# Fitting a minibinder to a YceI-like protein

How does a small helical protein hold on to a site built from loops, strands and a stretch of helix? This one mixed aromatic rings and aliphatic side chains with a charged lysine and polar backbone groups, and any polar group stripped of its water would need a new partner.

The target was a lipid/polyisoprenoid-binding YceI-like domain-containing protein from Polynucleobacter: MNFFYITALLLTLVTSSAQAAEIYITDPEHTFVSFSYKHLAYSIQTSRFDRVNGTITLNDQMDGGAIDVAIETGSVSTGSDTFNKLLRSESYFNSEKFPVAKFTSDKVIFNDQTITSLSGELTIKGITKPVNIEVSNFACSRNLITLKYMCGANASAKLSRSEFDLGKYVPFVGDEISLNIVIEASKE

The starting binder had 65 residues: GDDDDDDLSDEELEAQADAILDAIERNYRRNPEANPEYRKLVENMTPATRKKSRKELKEALQTPL

A model of the two together, with the target as the first chain:
């Protein structure tokens, strides 16, 4: 008496939906990081880093992303050659030893397909601290001249420079730094 | 300039440092909420901490900050 054991192997197809990731490369001609601070009770001074490069990964649903940005510390520009040299020196950015400040994030906050904020880590002089960045603009469109798909943003953050071993003369040269970020990036 | 203009005297640097400390205190007391970074300096000021701050300011005044 032979019983057929039809073992119906239910092959459960686990379909994993891979989110398509789109890579954006920053445009160094339109990407800058500026910083501002109080100076000796007189004024708010503003300087910038002229060379900033990065990669931004956005999924095609515009609900997740990652950011990897490198700032050349030797590119600091104050409008004064003497002050630029001072800021590159060992007492400040120490750009010979620490040529790159780095920001990374995998916590990009979207609201209705628009980036509104991000949380990440900033490394300056080998010191890593968490930083939150507020995005005031975010816009994407195809450039009709180059045919590249472009995204741009304005962003801001506040940080304490003493947390990065940059606190010389605090509080007479202000400890709170206001960052102003301008970024344009093209889809690869 | 003359030789006196080329060499900042300790008295001149000290006077300028004191003027900055006075301005910081005045600005803080006028509006503490706009200048929270000065709270510790101003509210905890003693003759010893003022002397330390004056020395640090004199040094800062001699740099191209």
């Amino acid at each position: 008496m032979n019983f057929f054991y039809i073992t119906a192997l239910l092959l459960t197809l686990v379909t994993s939906s891979a989110q398509a990731a789109e890579i954006y490369i920053t445009d160094p001609e339109h990407t800058f990081v500026s910083f501002s601070y109080k100076h000796l009770a007189y004024s708010i001074q503003t300087s910038r880093f002229d060379r900033v490069n990065g990669t931004i990964t956005l999924n095609d649903q515009m609900d997740g992303g990652a950011i990897d940005v490198a700032i050349e510390t030797g590119s600091v520009s104050t409008g004064s050659d003497t002050f630029n040299k001072l800021l590159r020196s060992e007492s400040y950015f120490n750009s010979e030893k620490f040529p790159v400040a780095k920001f990374t994030s995998d916590k990009v906050i979207f609201n209705d397909q628009t980036i509104t904020s991000l949380s990440g880590e900033l490394t300056i002089k080998g010191i890593t601290k968490p930083v939150n960045i507020e995005v005031s603009n975010f816009a994407c469109s195809r450039n009709l001249i180059t045919l590249k798909y472009m995204c741009g943003a304005n962003a801001s953050a506040k940080l304490s420079r003493s947390e990065f071993d940059l606190g010389k003369y605090v509080p007479f040269v202000g400890d709170e730094i206001s960052l102003n970020i301008v970024i344009e990036a093209s889809k690869e | 300039g003359d030789d006196d203009d080329d060499d900042l005297s300790d008295e001149e640097l000290e006077a300028q440092a004191d003027a900055i400390l006075d301005a910081i205190e005045r600005n803080y007391r006028r509006n503490p909420e706009a200048n929270p970074e000065y709270r510790k300096l101003v509210e905890n000021m003693t003759p010893a901490t003022r002397k330390k701050s004056r020395k640090e300011l004199k040094e800062a005044l001699q740099t191209p900050l």

All structures and effects on binding were computed with a model rather than measured. Each design was made from the best one so far, the parent. Throughout, edited residues belong to the binder, and the residues they touch belong to the target.

## The aromatic loop and the binder's tail

The first design was Leu41→Ala/Glu56→Arg/Leu57→Met. All three original residues lay against target Phe172, with Leu41 also touching Pro171 and Glu56 touching Tyr169. In silico, the edits lowered affinity. No reliable pose emerged, so poorer coverage of Phe172 was only a guess at the cause.

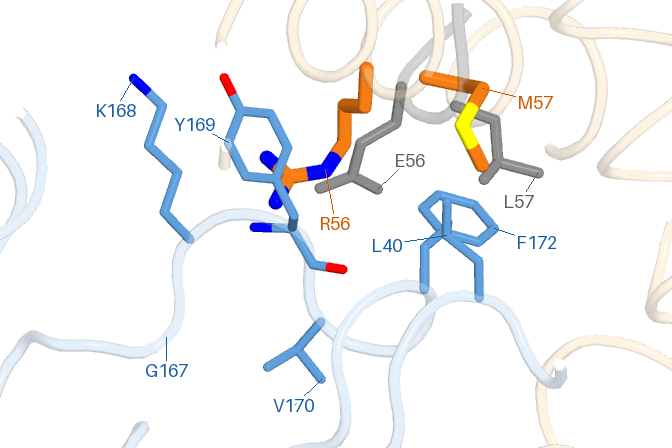
Glu56→Arg/Leu57→Met near target Tyr169 and Phe172, with old side chains gray, new ones orange and target residues blue. The close-ups each come from a single predicted structure, whose polar contacts are dashed; a bond that most other predictions lack is treated as absent in the text.

Next came Ile20→His/Leu65→Val. Ile20 touched target Tyr42, while the terminal Leu65 sat among Phe83, Tyr92, Tyr169 and Val173, its backbone hydrogen-bonded to His39. This binder was predicted to bind more avidly, and it became the parent. His20 hydrogen-bonded to Tyr42, Val65 kept the same packing partners but moved its backbone bond to target Tyr37, and binder Thr63 gained a hydrogen bond to Tyr169. Either edit could have been responsible.

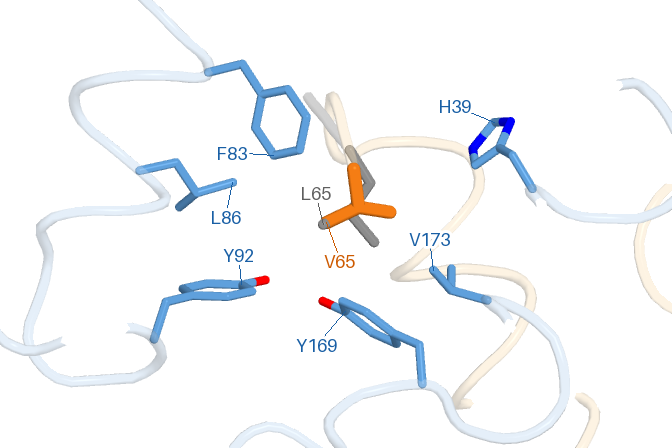
Leu65→Val among target Phe83, Tyr92, Tyr169 and Val173.

In His20→Ile/Ala23→His/Ala60→Ile, the histidine bonded to Tyr42 reverted; Ala23 had no steady contact, and Ala60 touched Tyr169. So here was the deal: predicted binding was far better, and this became the parent. Ile20 now met target Leu40, His23 lay against Ala41 and Tyr42, and Ile60 spanned Tyr169 and Phe172. Binder His23 and Tyr38 both hydrogen-bonded to the target's Ala41 backbone. Larger side chains probably filled space the alanines had left empty, though no edit was tested alone.

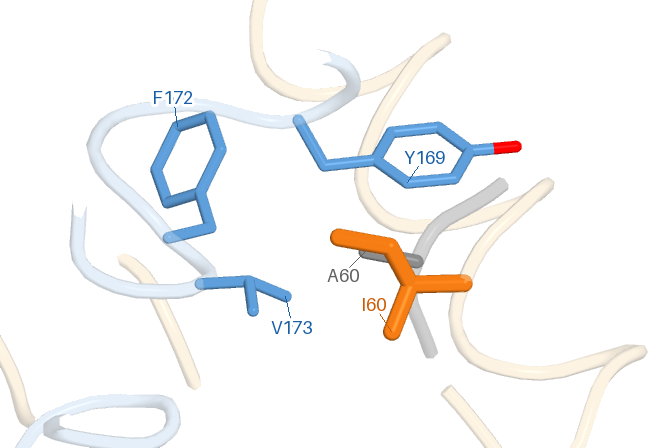
Ala60→Ile beside target Tyr169, Phe172 and Val173.

## Between target Lys38 and Phe172

His23→Arg/Leu57→Phe/Glu59→Asn changed the contacts with Ala41 and Tyr42, with Phe172, and with Tyr169, respectively. With these edits, binding was expected to weaken greatly. The binder could not be placed confidently; perhaps a phenyl ring at 57 crowded Phe172.

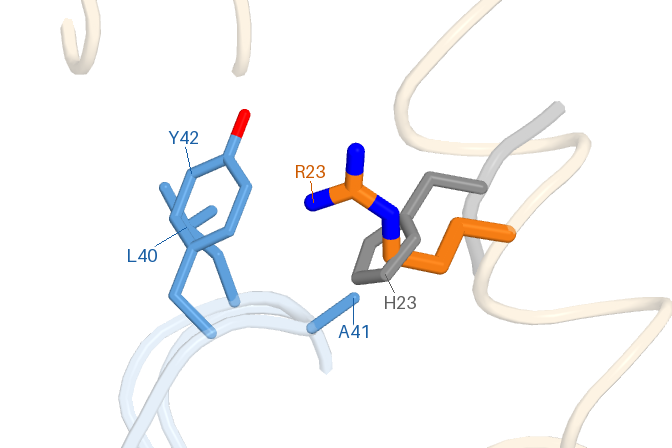
His23→Arg near target Leu40, Ala41 and Tyr42.

Then came Asn35→Tyr/Glu37→Asn/Leu57→Lys. Asn35 grazed target Lys38, Glu37 formed a salt bridge with it, and Leu57 rested on Phe172. Computed affinity fell sharply, again without a dependable pose. Removing a charge pair and putting lysine at a nonpolar contact were both plausible costs.

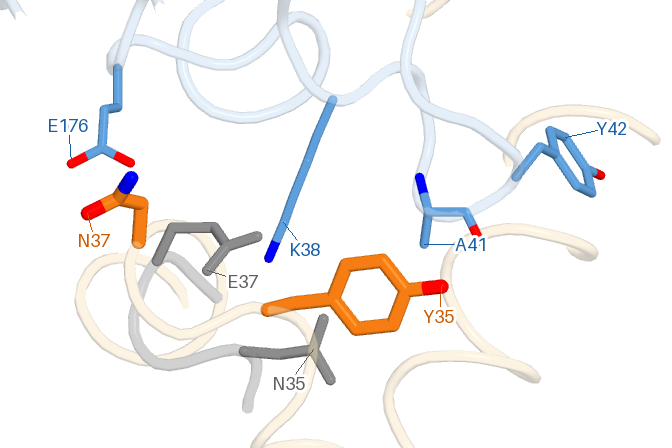
Asn35→Tyr/Glu37→Asn near target Lys38, laid onto the parent's pose.

Ile20→Thr/Glu37→Arg/Leu41→Lys altered the Leu40 contact, that same salt bridge, and the leucine on Pro171 and Phe172. The binder was predicted to bind less avidly than the parent. Thr20 only brushed Leu40, while Lys41 kept the leucine's partners. Arg37 found backbone hydrogen bonds to Leu40 and Pro171 but brought its positive charge close to Lys38. Repulsion may have contributed, as may the loss of both hydrogen bonds to target Ala41.

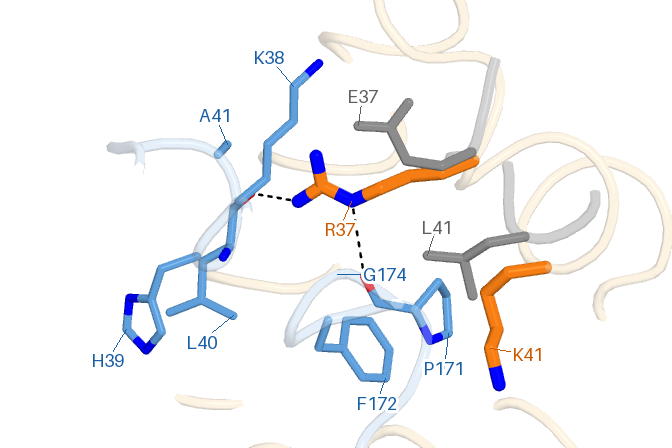
Glu37→Arg/Leu41→Lys near target Lys38, Leu40, Pro171 and Phe172.

In His23→Arg/Leu41→Thr/Ser53→His, the old histidine lay on Ala41 and Tyr42, the leucine on Pro171 and Phe172, and the serine on Phe172. The upshot was about the same predicted binding, so the parent stayed. Arg23 hydrogen-bonded to Tyr42 and the Leu40 and Ala41 backbone, His53 touched Phe172, and Thr41 lost Pro171. Added polar contacts may have offset thinner packing.

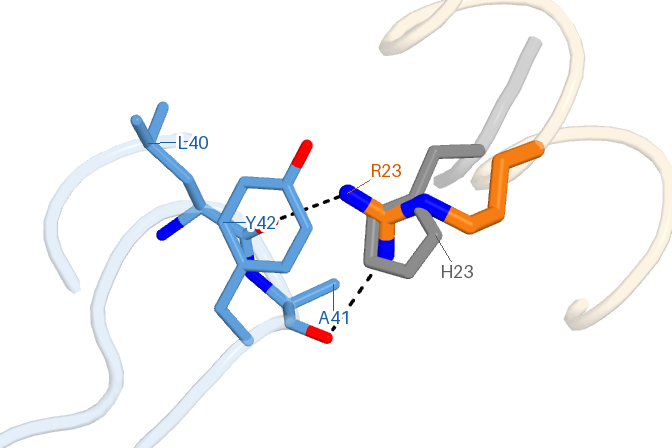
His23→Arg beside target Leu40, Ala41 and Tyr42.

Leu41→Ala/Ile60→Val/Pro64→Gln changed two residues on Phe172 and the proline resting on target Thr82, Phe83 and Leu86. Once they were applied, the modelled hold weakened greatly. The new alanine scarcely reached Pro171, Val60 touched Leu40 and Tyr169 but not Phe172, and Gln64 merely skimmed Phe83. Reduced nonpolar packing was the likely reason.

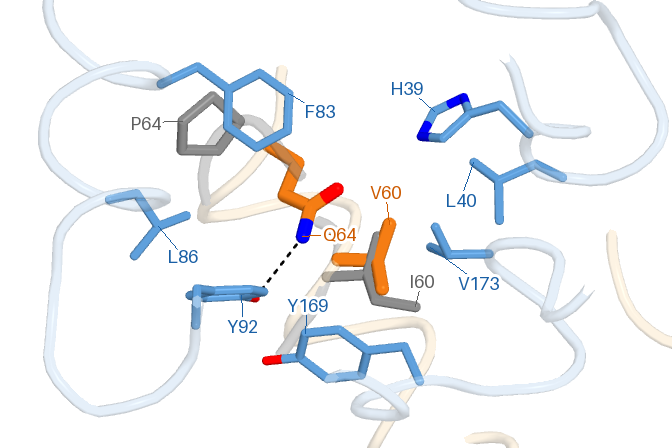
Ile60→Val/Pro64→Gln near target Leu40, Phe83, Leu86 and Tyr169.

## Around target Ala41 and Phe172

Gly1→Ser/Asn35→Tyr replaced one residue with no steady contact and one that grazed Lys38. In silico, affinity was essentially unaltered, and neither edit was kept. Neither new residue held a contact, and binder His23 lost its Ala41 hydrogen bond, suggesting that this bond alone was dispensable.

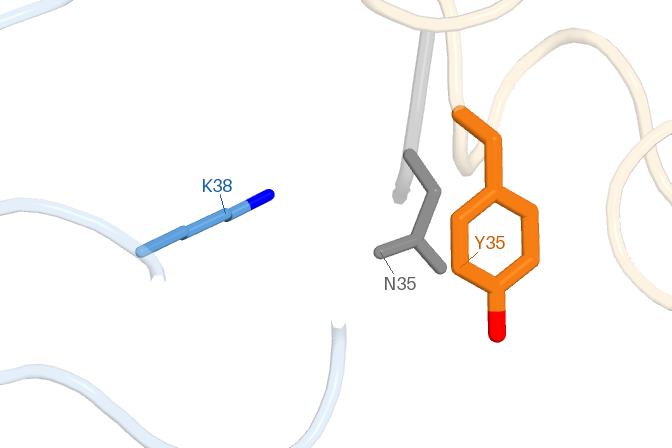
Asn35→Tyr near target Lys38.

Asn35→Tyr/Ser53→His revisited that asparagine near Lys38 and the serine on Phe172. This binder was expected to bind about as avidly as the parent, which remained in place. Tyr35 brushed target Ala41 and His53 took over the Phe172 contact, apparently adding little.

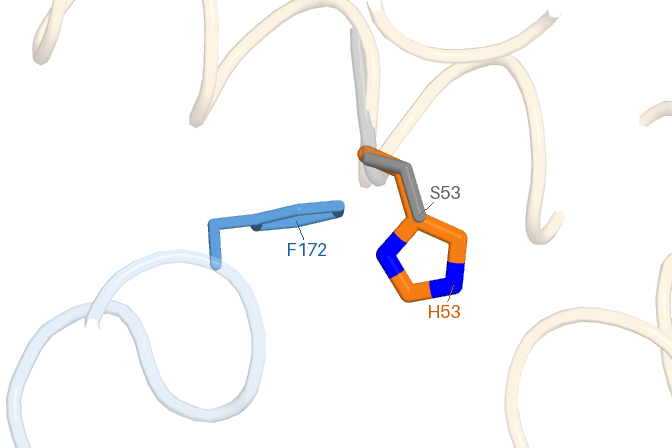
Ser53→His beside target Phe172.

In Asn27→Ala/Ser53→His/Thr63→Ser, that serine changed along with residues that lightly touched target Ala41 and Leu86, respectively. Here was the verdict: predicted binding improved, and all three edits passed into the new parent. Ala27 still grazed Ala41, His53 lay on Phe172, Ser63 had no steady partner, and binder His23 gained a hydrogen bond to the Leu40 backbone. Since His53 had appeared twice without a gain, the other edits or the combination may have mattered; the contacts did not settle it.

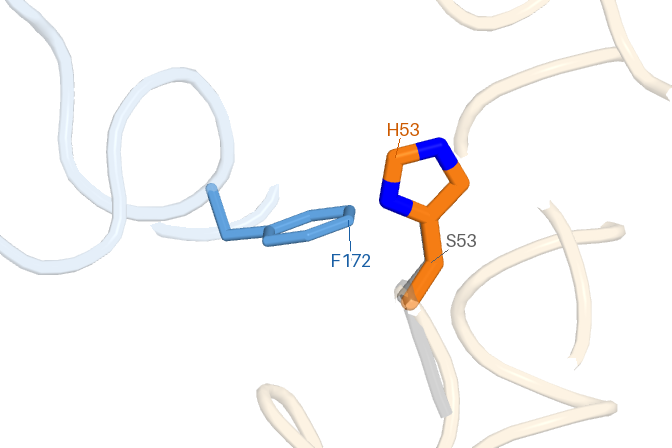
Ser53→His next to target Phe172.

Tyr38→Phe/Lys40→Asp/Glu56→Met followed. Binder Tyr38 bonded to target Ala41 and touched Pro171, Lys40 had no steady contact, and Glu56 lay across Tyr169 and Phe172. Binding was predicted to persist roughly unchanged, and the parent stood. Phe38 gave up the hydrogen bond but reached Phe172, Asp40 stayed free, and Met56 touched both rings. Packing seemed to matter more than polarity at 38 and 56.

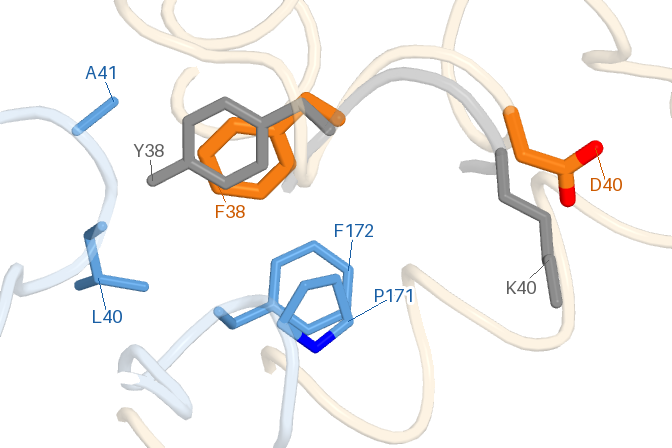
Tyr38→Phe/Lys40→Asp near target Ala41, Pro171 and Phe172.

## Target Tyr169 and its surroundings

Ile24→Val/Asn35→Gln/Ile60→Glu changed two isoleucines on Phe172, the second also on Tyr169, and an asparagine now hydrogen-bonded to Lys38. In silico, affinity dropped steeply. With no trustworthy pose, a carboxylate forced against two aromatic rings was a suspect, but an unproven one.

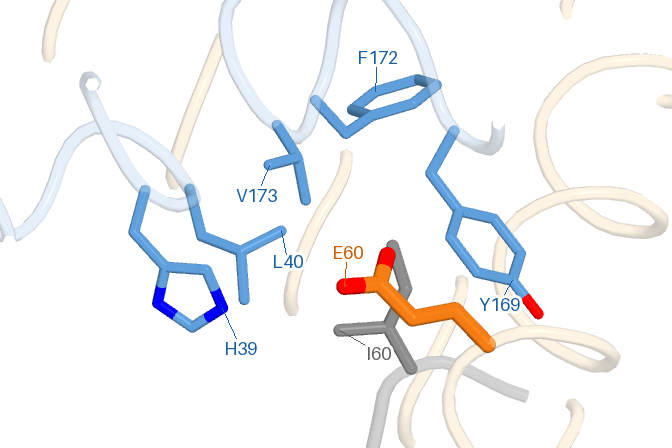
Ile60→Glu near target Tyr169, Phe172 and Val173.

His23→Leu/Ile60→Leu/Val65→Ile replaced the histidine bonded to the Leu40 and Ala41 backbone and two residues on Tyr169. The binder was predicted to bind far less avidly than the parent. Leu23 kept its packing but could not make those hydrogen bonds, and Leu60 left Phe172 for Leu40 and Val173. Those changes presumably outweighed Ile65's added reach to Phe83, Leu86 and Tyr92.

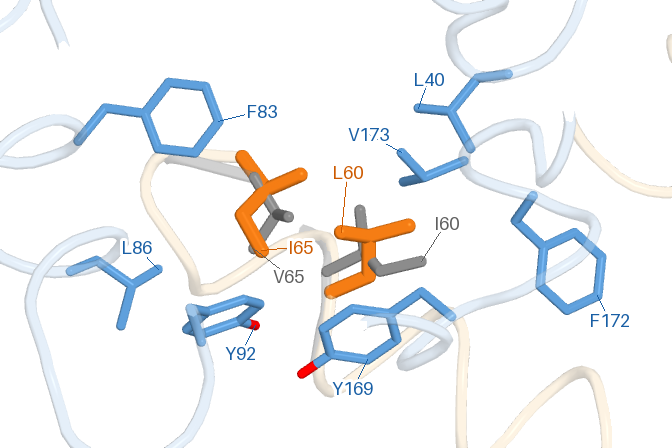
Ile60→Leu/Val65→Ile among target Phe83, Tyr92, Tyr169 and Phe172.

In Gln16→Thr/Glu37→Asp/Val65→Thr, the old residues grazed Tyr42, paired with Lys38 and touched Tyr169, respectively. The story here was far worse predicted binding. Thr16 made no steady contact, Asp37 lost the salt bridge, and Thr65 added a hydrogen bond to Tyr92; binder His23 also let go of Leu40. Aspartate, one methylene shorter than glutamate, probably could not reach the lysine.

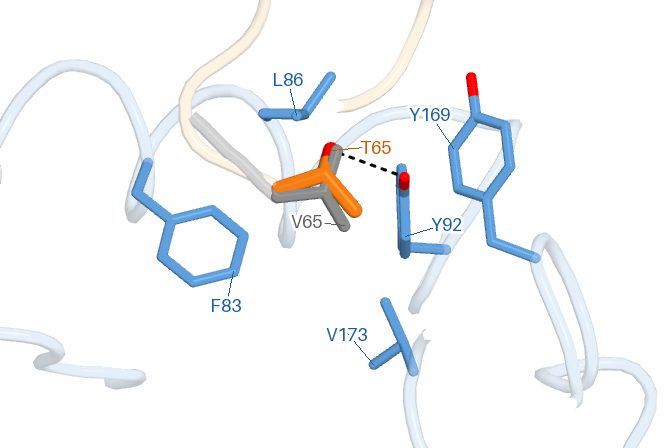
Val65→Thr among target Phe83, Tyr92 and Tyr169.

Leu57→Tyr/Glu59→Asp/Pro64→Val altered the leucine on Phe172, the glutamate hydrogen-bonded to Tyr169, and the proline on the target's helix. With these edits, the interaction was expected to weaken severely. No clear pose was available to explain why, though tyrosine may have been too bulky at 57.

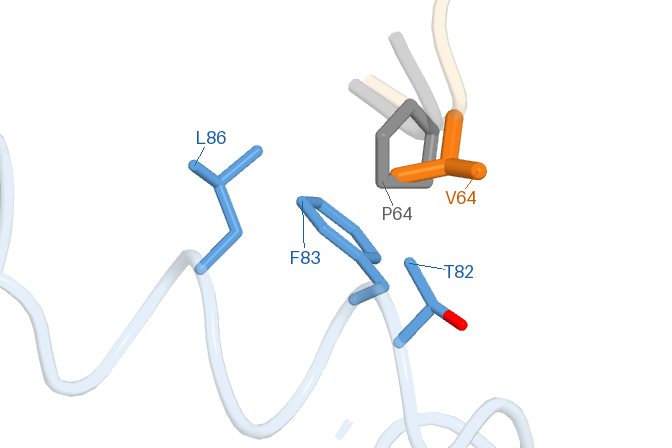
Pro64→Val beside target Thr82, Phe83 and Leu86.

Glu37→Asp/Glu56→Trp/Leu57→Asp changed the partner of Lys38 and two residues on Phe172. Computed affinity was much lower. Trp56 kept both aromatic neighbours, but the salt bridge and binder His23's bond to Leu40 again disappeared. Asp57 also set a charge against Phe172, probably at a cost in lost hydration.

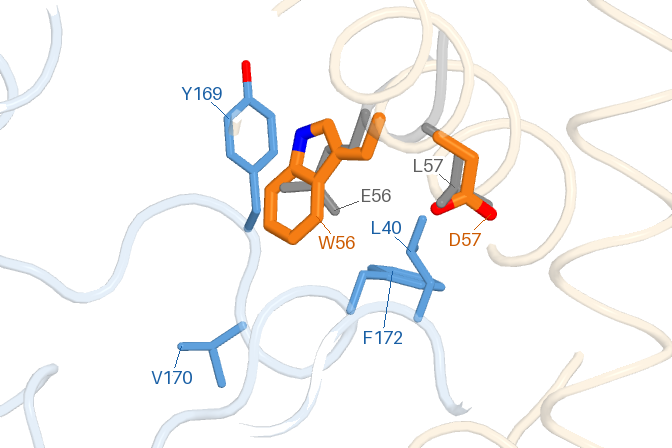
Glu56→Trp/Leu57→Asp near target Tyr169 and Phe172.

## The whole interface

The best design was the one made by Asn27→Ala/Ser53→His/Thr63→Ser, which also inherited Ala23→His/Ala60→Ile/Leu65→Val. It was predicted to bind far better than the start.

Its sequence was: GDDDDDDLSDEELEAQADAILDHIERAYRRNPEANPEYRKLVENMTPATRKKHRKELKEILQSPV

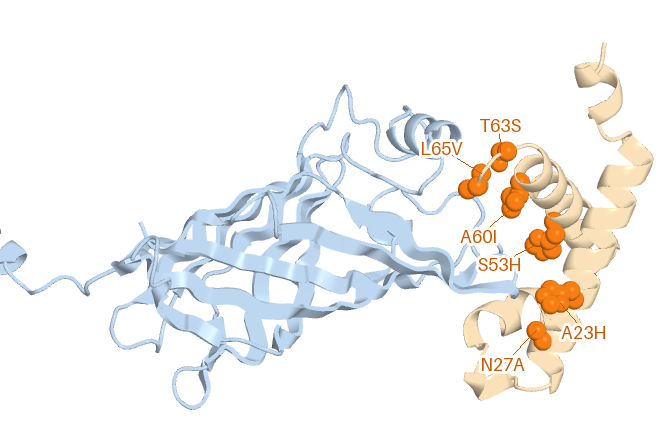
The final complex, with the target pale blue, the binder pale orange and side chains that differ from the start as orange spheres.

So what did this target want? The predictions favored nonpolar cover for its Tyr169, Pro171 and Phe172, supplied by binder Leu21, Ile24, Leu41, Leu57 and Ile60, with Pro64 on the target's helix and Val65 beside Tyr169. They also favored a hydrogen-bonding side chain at binder position 23, facing the target's Leu40 and Ala41 backbone, and a glutamate at 37 to reach Lys38. Binder positions 35, 38, 53 and 56 tolerated some change.

They disfavored charges at 57 or 60, trimmed nonpolar contacts, and a shorter or positive side chain at 37. Every design that replaced Leu57 had worse predicted binding, although that lesson, like the others, came from edits made in combination.